The target is an Hpt domain-containing protein from a Bacteroidota bacterium.

Target sequence: MHTNLDYLRKVTESNEDMMKELIVIFKDQSLQLMDQLTGALQNKDWKAIAQLAHKAKSNVAVMGMQEMADELKKLELWAREQKNTEEYGKIIEKYKLVTQEALNELKEYLI

Starting nanobody, numbered sequentially along its chain: DVQLQASGGGSVQAGGSLRLSCVASQNIFTFVLMGWYRQVPGSQRERVALIAQDFTNYAGSVEGRFTISRDNAKNSIYLQMNNLKPEDSAVYYCRAYRGRDYWGQGTQVTVSS

Every structure and outcome here comes from computer prediction, and none is a laboratory measurement.

## Position 52

We begin with Ala52→Val in the binder's CDR2. The starting nanobody has no reliable placement on the target, so we cannot say what the alanine touches.

The mutant comes out ahead in the prediction and becomes the current lead. The complex now takes a definite shape, with Val52 resting against the target's Leu22. Valine's extra methyl groups probably reach a hydrophobic surface that alanine is too short to meet.

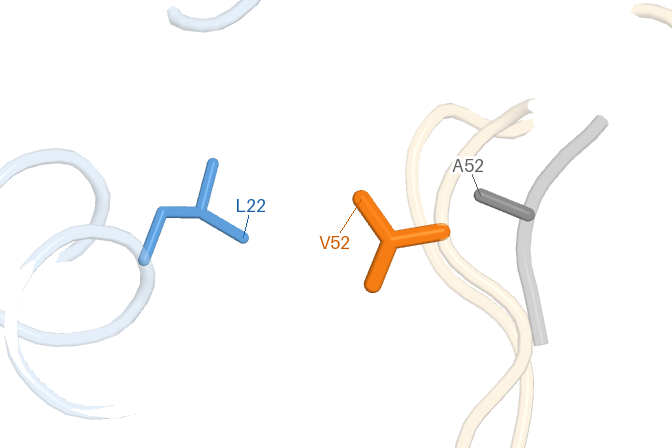
Ala52→Val beside target Leu22, with the old binder laid onto the new pose, the old side chain in gray, the new in orange and target residues in blue. These views use one predicted model apiece and draw its polar contacts as dashes; the text follows the consensus of the predictions, so the two can differ.

## Positions 33, 54 and 58

Next comes Leu33→Phe + Asp54→Thr + Tyr58→Asn. Leu33, in CDR1, lies against the target's Met18, while the two CDR2 residues only graze the target, Asp54 at Ser58 and Tyr58 at Gln32.

Predicted binding is reduced, and we keep the current lead. The mutant cannot be placed with confidence. A rigid ring might crowd Met18, but any of the three mutations could be responsible.

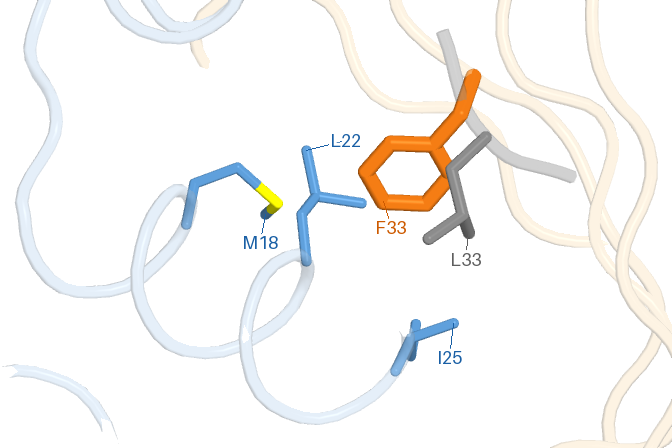
Leu33→Phe with target Met18, Leu22 and Ile25.

## Positions 55, 56 and 97

Now consider Phe55→Met + Thr56→Ile + Tyr97→Phe. In CDR2, Phe55 leans on the target's Ile25, Ser58 and Asn59, and Thr56 brushes Gln29. In CDR3, Tyr97 meets target Met18.

This mutant outperforms the current lead by a wide margin in silico, and all three mutations carry forward. Met55 settles against Ser58 and Val62, Ile56 still just brushes Gln29, and Phe97 contacts Thr12 and Asn15 as well as Met18. The binder's Gln53 gives up its packing against target Tyr7. Flexible methionine may follow the surface better, and shedding the tyrosine hydroxyl may let the ring sit more snugly, though we cannot divide the credit.

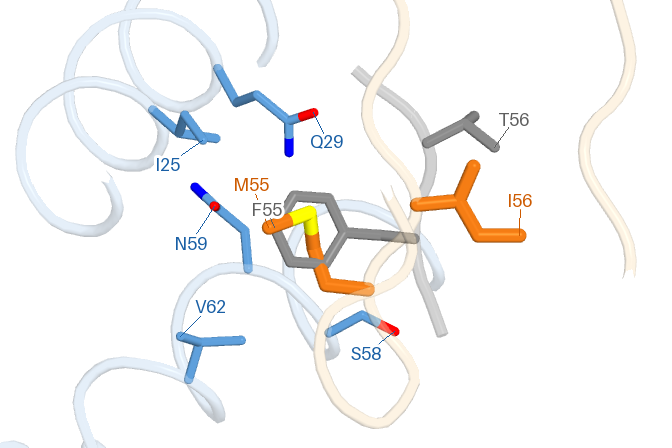
Phe55→Met and Thr56→Ile with target Ile25, Gln29, Ser58, Asn59 and Val62.

## Positions 32, 97 and 99

Here we have Val32→Tyr + Phe97→Leu + Gly99→Tyr. Val32, in CDR1, touches the target's Val11. In CDR3, Phe97 covers Thr12, Asn15 and Met18, and Gly99 skims Glu13 and Asn15.

The mutant falls far behind in the prediction, with no dependable binding arrangement. Two small residues become large while an interface ring disappears, so crowding and lost packing are both plausible.

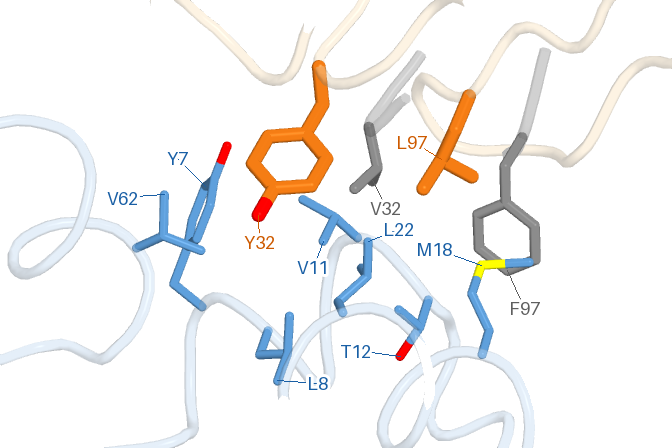
Val32→Tyr and Phe97→Leu with target Tyr7, Leu8, Val11, Thr12, Met18, Leu22 and Val62.

## Positions 53, 54 and 56

Gln53→Arg + Asp54→Met + Ile56→Pro lies entirely in CDR2. Gln53 hydrogen-bonds to the target's Tyr7, while Asp54 and Ile56 make glancing contact with Ser58 and Gln29, respectively.

This combination is predicted to bind much more weakly, and its position on the target becomes uncertain. Arginine may not preserve the hydrogen bond, and proline may distort the loop, but neither idea is tested alone.

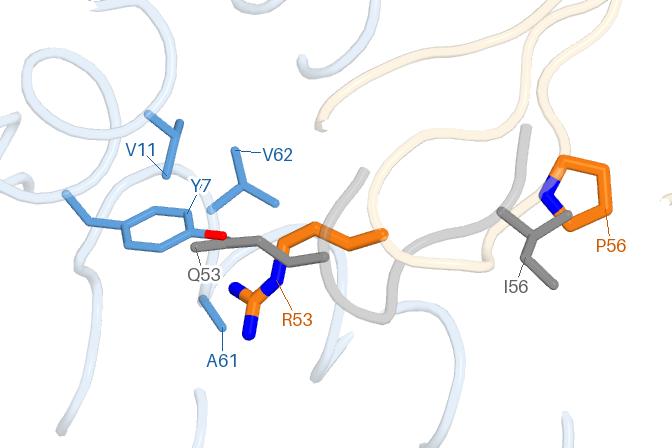
Gln53→Arg and Ile56→Pro with target Tyr7, Val11, Ala61 and Val62.

## Positions 33, 55 and 99

Leu33→Phe + Met55→Gln + Gly99→Tyr involves all three loops. Leu33 sits against the target's Met18, Met55 against Ser58 and Val62, and Gly99 at the edge of Glu13 and Asn15.

It underperforms badly in silico, leaving no trustworthy complex to inspect. Glutamine has roughly methionine's length, but its polar amide may suit Val62 poorly. The two added rings could also contribute.

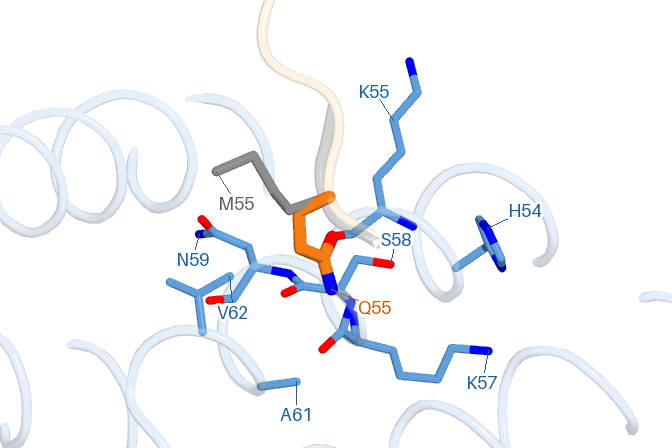
Met55→Gln, with the mutant laid onto the earlier design's pose, near target residues including Ser58, Asn59, Ala61 and Val62.

## Position 33

Leu33→Val shortens the CDR1 side chain that rests on the target's Met18.

Predicted binding is essentially unchanged, so the current lead keeps leucine. Val33 still reaches Met18, which suggests that either branched hydrophobic residue can supply this contact.

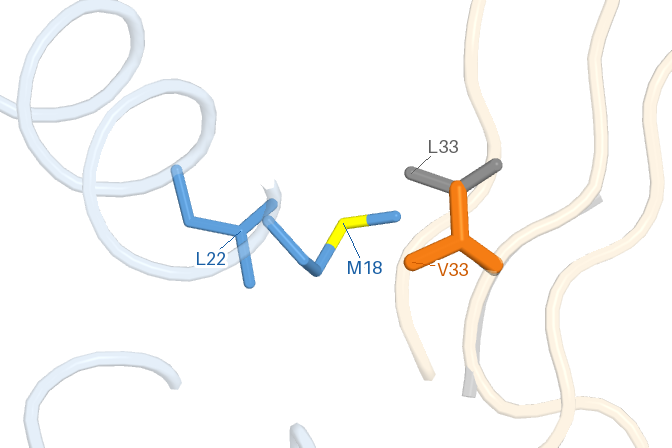
Leu33→Val with target Met18 and Leu22.

## Positions 54, 95 and 97

We turn to Asp54→Glu + Arg95→Tyr + Phe97→Val. Asp54 grazes the target's Ser58, Arg95 in CDR3 forms a salt bridge with Glu21, and Phe97 lies across Thr12, Asn15 and Met18.

Predicted binding drops sharply, and no convincing placement emerges. Tyrosine cannot supply the positive charge and valine covers less surface than phenylalanine. Either loss might matter, and the effect of Glu54 is unknown.

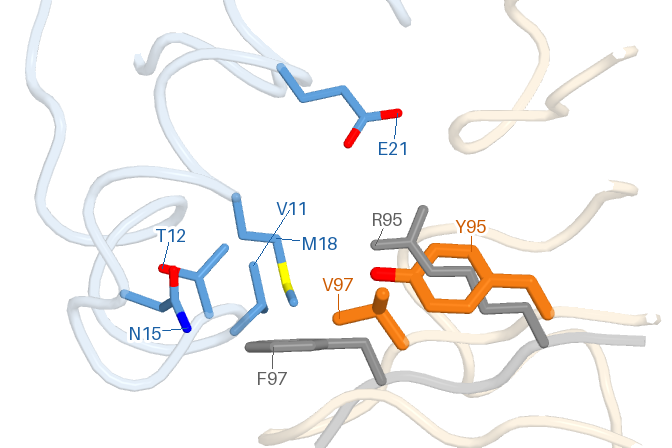
Phe97→Val and Arg95→Tyr with target Val11, Thr12, Asn15, Met18 and Glu21.

## Positions 50, 57 and 99

Take Leu50→Met + Asn57→Tyr + Gly99→Trp. In CDR2, Leu50 lightly touches the target's Glu21 and Ile25, while Asn57 nestles against Ile25 and Gln29 and hydrogen-bonds to the latter. Gly99 skims Glu13 and Asn15.

The prediction puts this mutant far behind, with its docking unresolved. Tyrosine may disrupt the hydrogen bond, or tryptophan may lack room. Every mutant with a ring at 99 has fared poorly, but always with other mutations present.

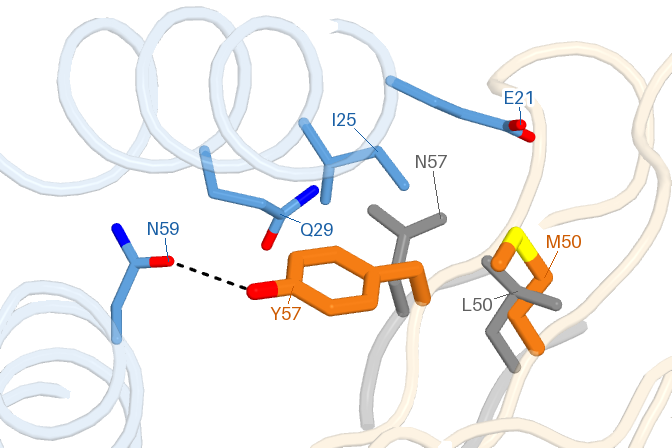
Asn57→Tyr and Leu50→Met with target Glu21, Ile25, Gln29 and Asn59.

## Position 95

Arg95→Asn replaces the CDR3 arginine that pairs with the target's Glu21 by a short, neutral residue.

The mutant is predicted to bind far more weakly. Asn95 makes no consistent contact with the target, and the binder's framework Tyr37 loses its hydrogen bond to Glu21. Other binder residues gain contacts: Arg47 forms a salt bridge with Glu21, Leu33 meets Leu22, and Gln53 packs against Tyr7. These evidently do not compensate, suggesting that the location of the positive charge matters.

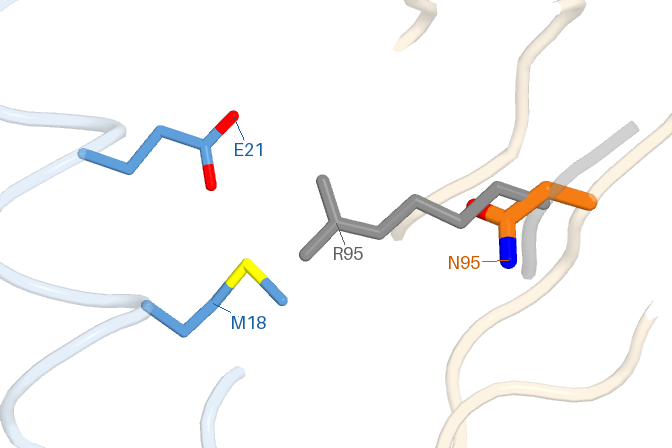
Arg95→Asn with target Met18 and Glu21.

## An acid at 56

Ile56→Glu puts a negative charge on a CDR2 residue that only brushes the target's Gln29.

In silico, the mutant is about level with the current lead, which we retain. Glu56 makes a backbone hydrogen bond to Gln29, without an evident net benefit. The side chain probably faces mostly solvent, where a charge is easily accommodated.

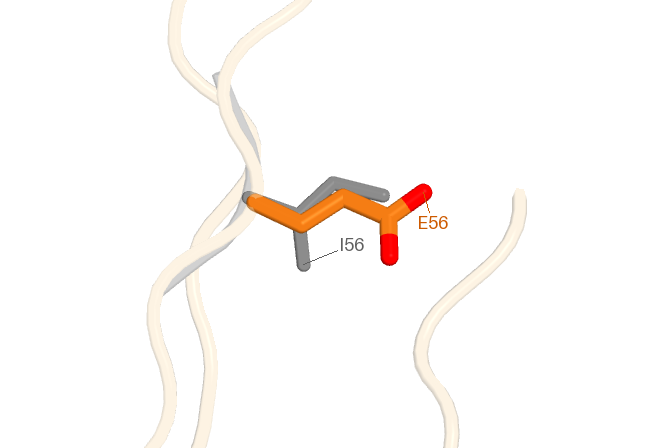
Ile56→Glu, with no target residue close enough to be drawn.

## A base at 56

Ile56→Arg brings the opposite charge to the same slight contact with target Gln29.

Predicted binding hardly moves, and isoleucine stays. Arg56 also just grazes Gln29, while the binder's Gln53 picks up contact with target Val62. With both charges tolerated, electrostatics seems to matter little here.

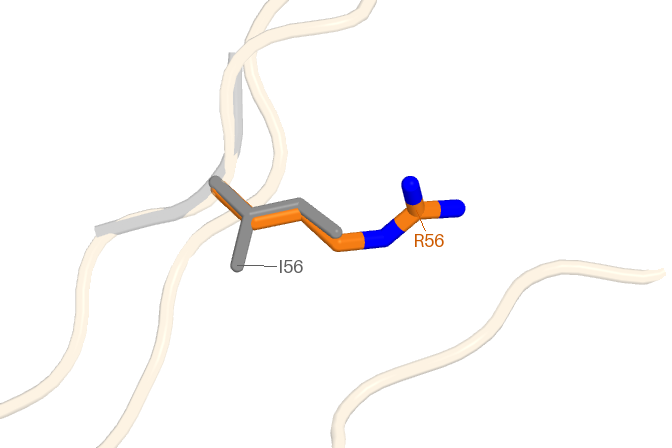
Ile56→Arg, with no target residue near enough to appear.

## An amide at 55

Met55→Asn puts a shorter, polar side chain where the binder meets the target's Ser58 and Val62.

Predicted binding is greatly reduced. Asn55 keeps the contact with Ser58 but no longer reaches Val62. Methionine's length and nonpolar tip are likely what let it cover that hydrophobic residue.

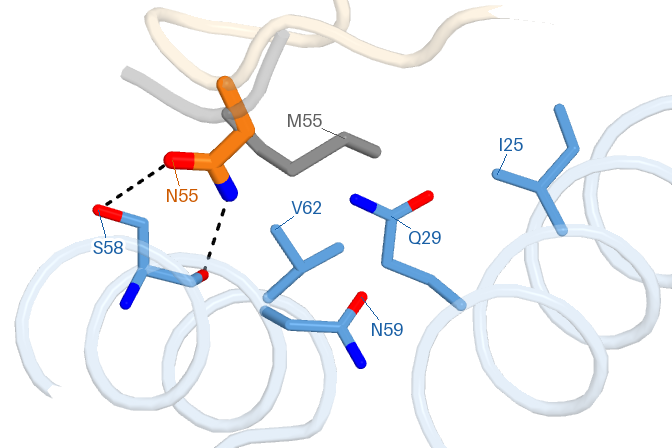
Met55→Asn with target Ile25, Gln29, Ser58, Asn59 and Val62.

## An amide at 56

Ile56→Asn places a small, neutral amide at the position that skims target Gln29.

This mutant comes out far behind in the prediction. Asn56 has no lasting contact with the target, and the neighboring Met55 loses its hold on Val62. Polarity alone is an unlikely cause, since glutamate and arginine are tolerated. Asparagine may favor a different loop shape that displaces Met55, though the contacts do not establish this.

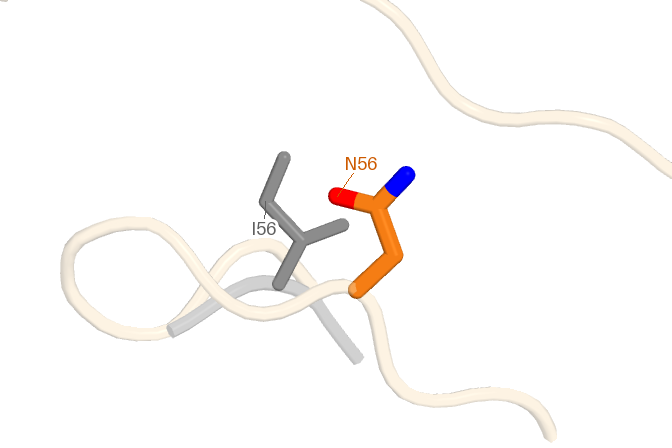
Ile56→Asn, with no target residue within drawing range.

## Position 32

Val32→Leu lengthens the CDR1 side chain that touches the target's Val11.

Predicted binding is improved, and this mutant becomes the current lead. Leu32 keeps Val11 and also reaches Thr12. The extra carbon probably fills a little spare room while keeping the contact nonpolar.

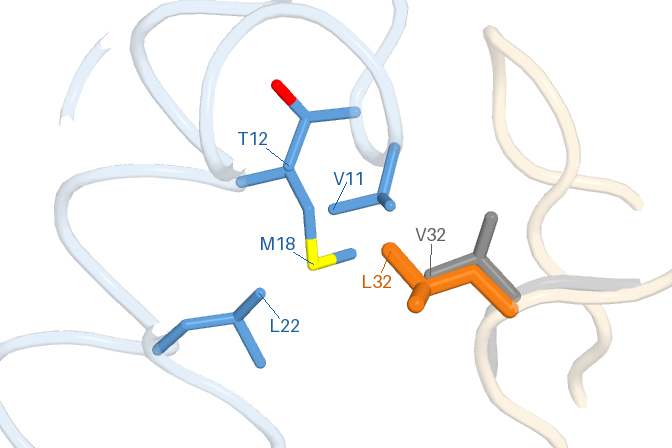
Val32→Leu with target Val11, Thr12, Met18 and Leu22.

## A ring at 95

Arg95→His puts an imidazole ring in place of the side chain that forms the salt bridge with target Glu21.

The mutant underperforms heavily in silico and has no reliable placement. Histidine is shorter than arginine and mostly uncharged at neutral pH. Together with the asparagine result, this points to a need for both reach and positive charge.

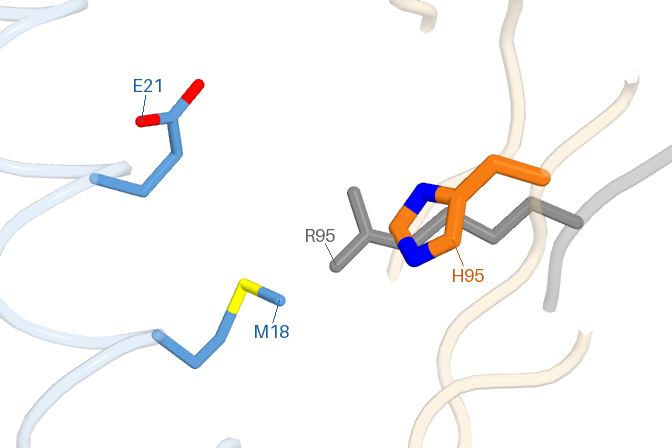
Arg95→His with target Met18 and Glu21.

## Positions 32, 50 and 56

Now we try Leu32→Gly + Leu50→Asn + Ile56→Asn. Leu32 rests on the target's Val11 and Thr12, Leu50 grazes Glu21 and Ile25, and Ile56 brushes Gln29.

Much weaker binding is predicted, and the complex is no longer well defined. Glycine removes the side chain that covers Val11 and Thr12, but Asn56 is already damaging alone, so we cannot assign a cost to the other two mutations.

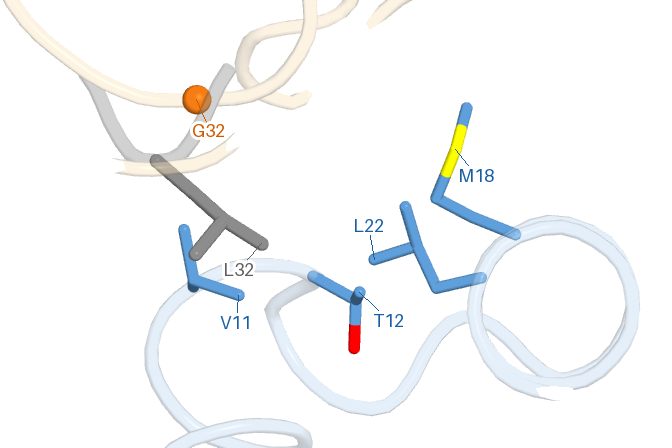
Leu32→Gly with target Val11, Thr12, Met18 and Leu22.

## A ring at 55

Met55→Tyr replaces a flexible side chain that, in the current lead, contacts the target's Ile25, Ser58 and Val62.

The mutant trails far behind in the prediction. Tyr55 hydrogen-bonds to Gln29 and lies against Gln29, Ser58 and Asn59, leaving Ile25 and Val62. Across the interface, the binder's Gly99 loses a backbone hydrogen bond to target Asn15. The rigid ring probably shifts the binder, and its new polar contact does not make up for the lost hydrophobic fit.

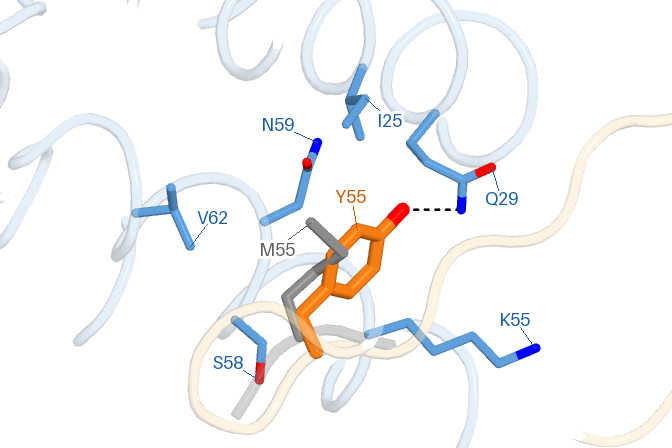
Met55→Tyr with target Ile25, Gln29, Lys55, Ser58, Asn59 and Val62.

## What this target wants

The best design overall carries Val32→Leu + Ala52→Val + Phe55→Met + Thr56→Ile + Tyr97→Phe. It far outperforms the starting nanobody in silico, and its interface is predicted with confidence.

Final sequence: DVQLQASGGGSVQAGGSLRLSCVASQNIFTFLLMGWYRQVPGSQRERVALIVQDMINYAGSVEGRFTISRDNAKNSIYLQMNNLKPEDSAVYYCRAFRGRDYWGQGTQVTVSS

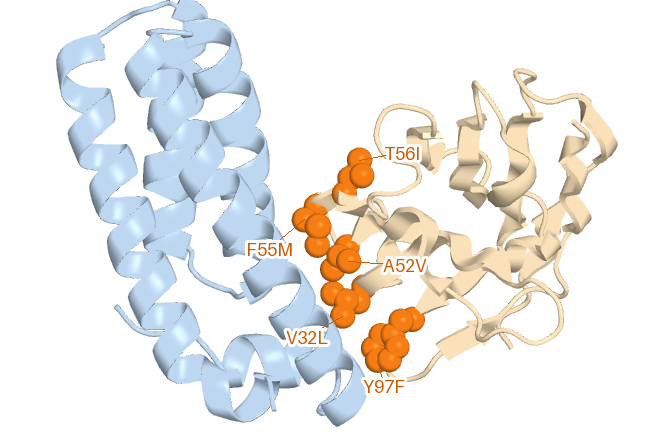
The whole final complex, with the target in pale blue, the binder in pale orange and the side chains that differ from the start as orange spheres.

The predictions favor moderately sized hydrophobic side chains against the target's helices: Leu32 on Val11 and Thr12, leucine or valine at 33 on Met18, Val52 on Leu22 and Val62, and flexible Met55 on Ile25, Ser58 and Val62. Phe97 covers Thr12, Asn15 and Met18, although its contribution is never isolated.

Among the polar contacts, they most clearly favor Arg95, whose long, positive side chain pairs with target Glu21. The modelled interface also has hydrogen bonds from the binder's Tyr37 to Glu21, Gln53 to Tyr7, Asn57 to Gln29, and the Gly99 backbone to Asn15. Position 56 accepts isoleucine, glutamate or arginine.

The predictions argue against asparagine or histidine at 95, asparagine or tyrosine at 55, and asparagine at 56. Aromatic rings at 32, 33, 57 and 99 also deserve caution, though that evidence comes only from combined mutations.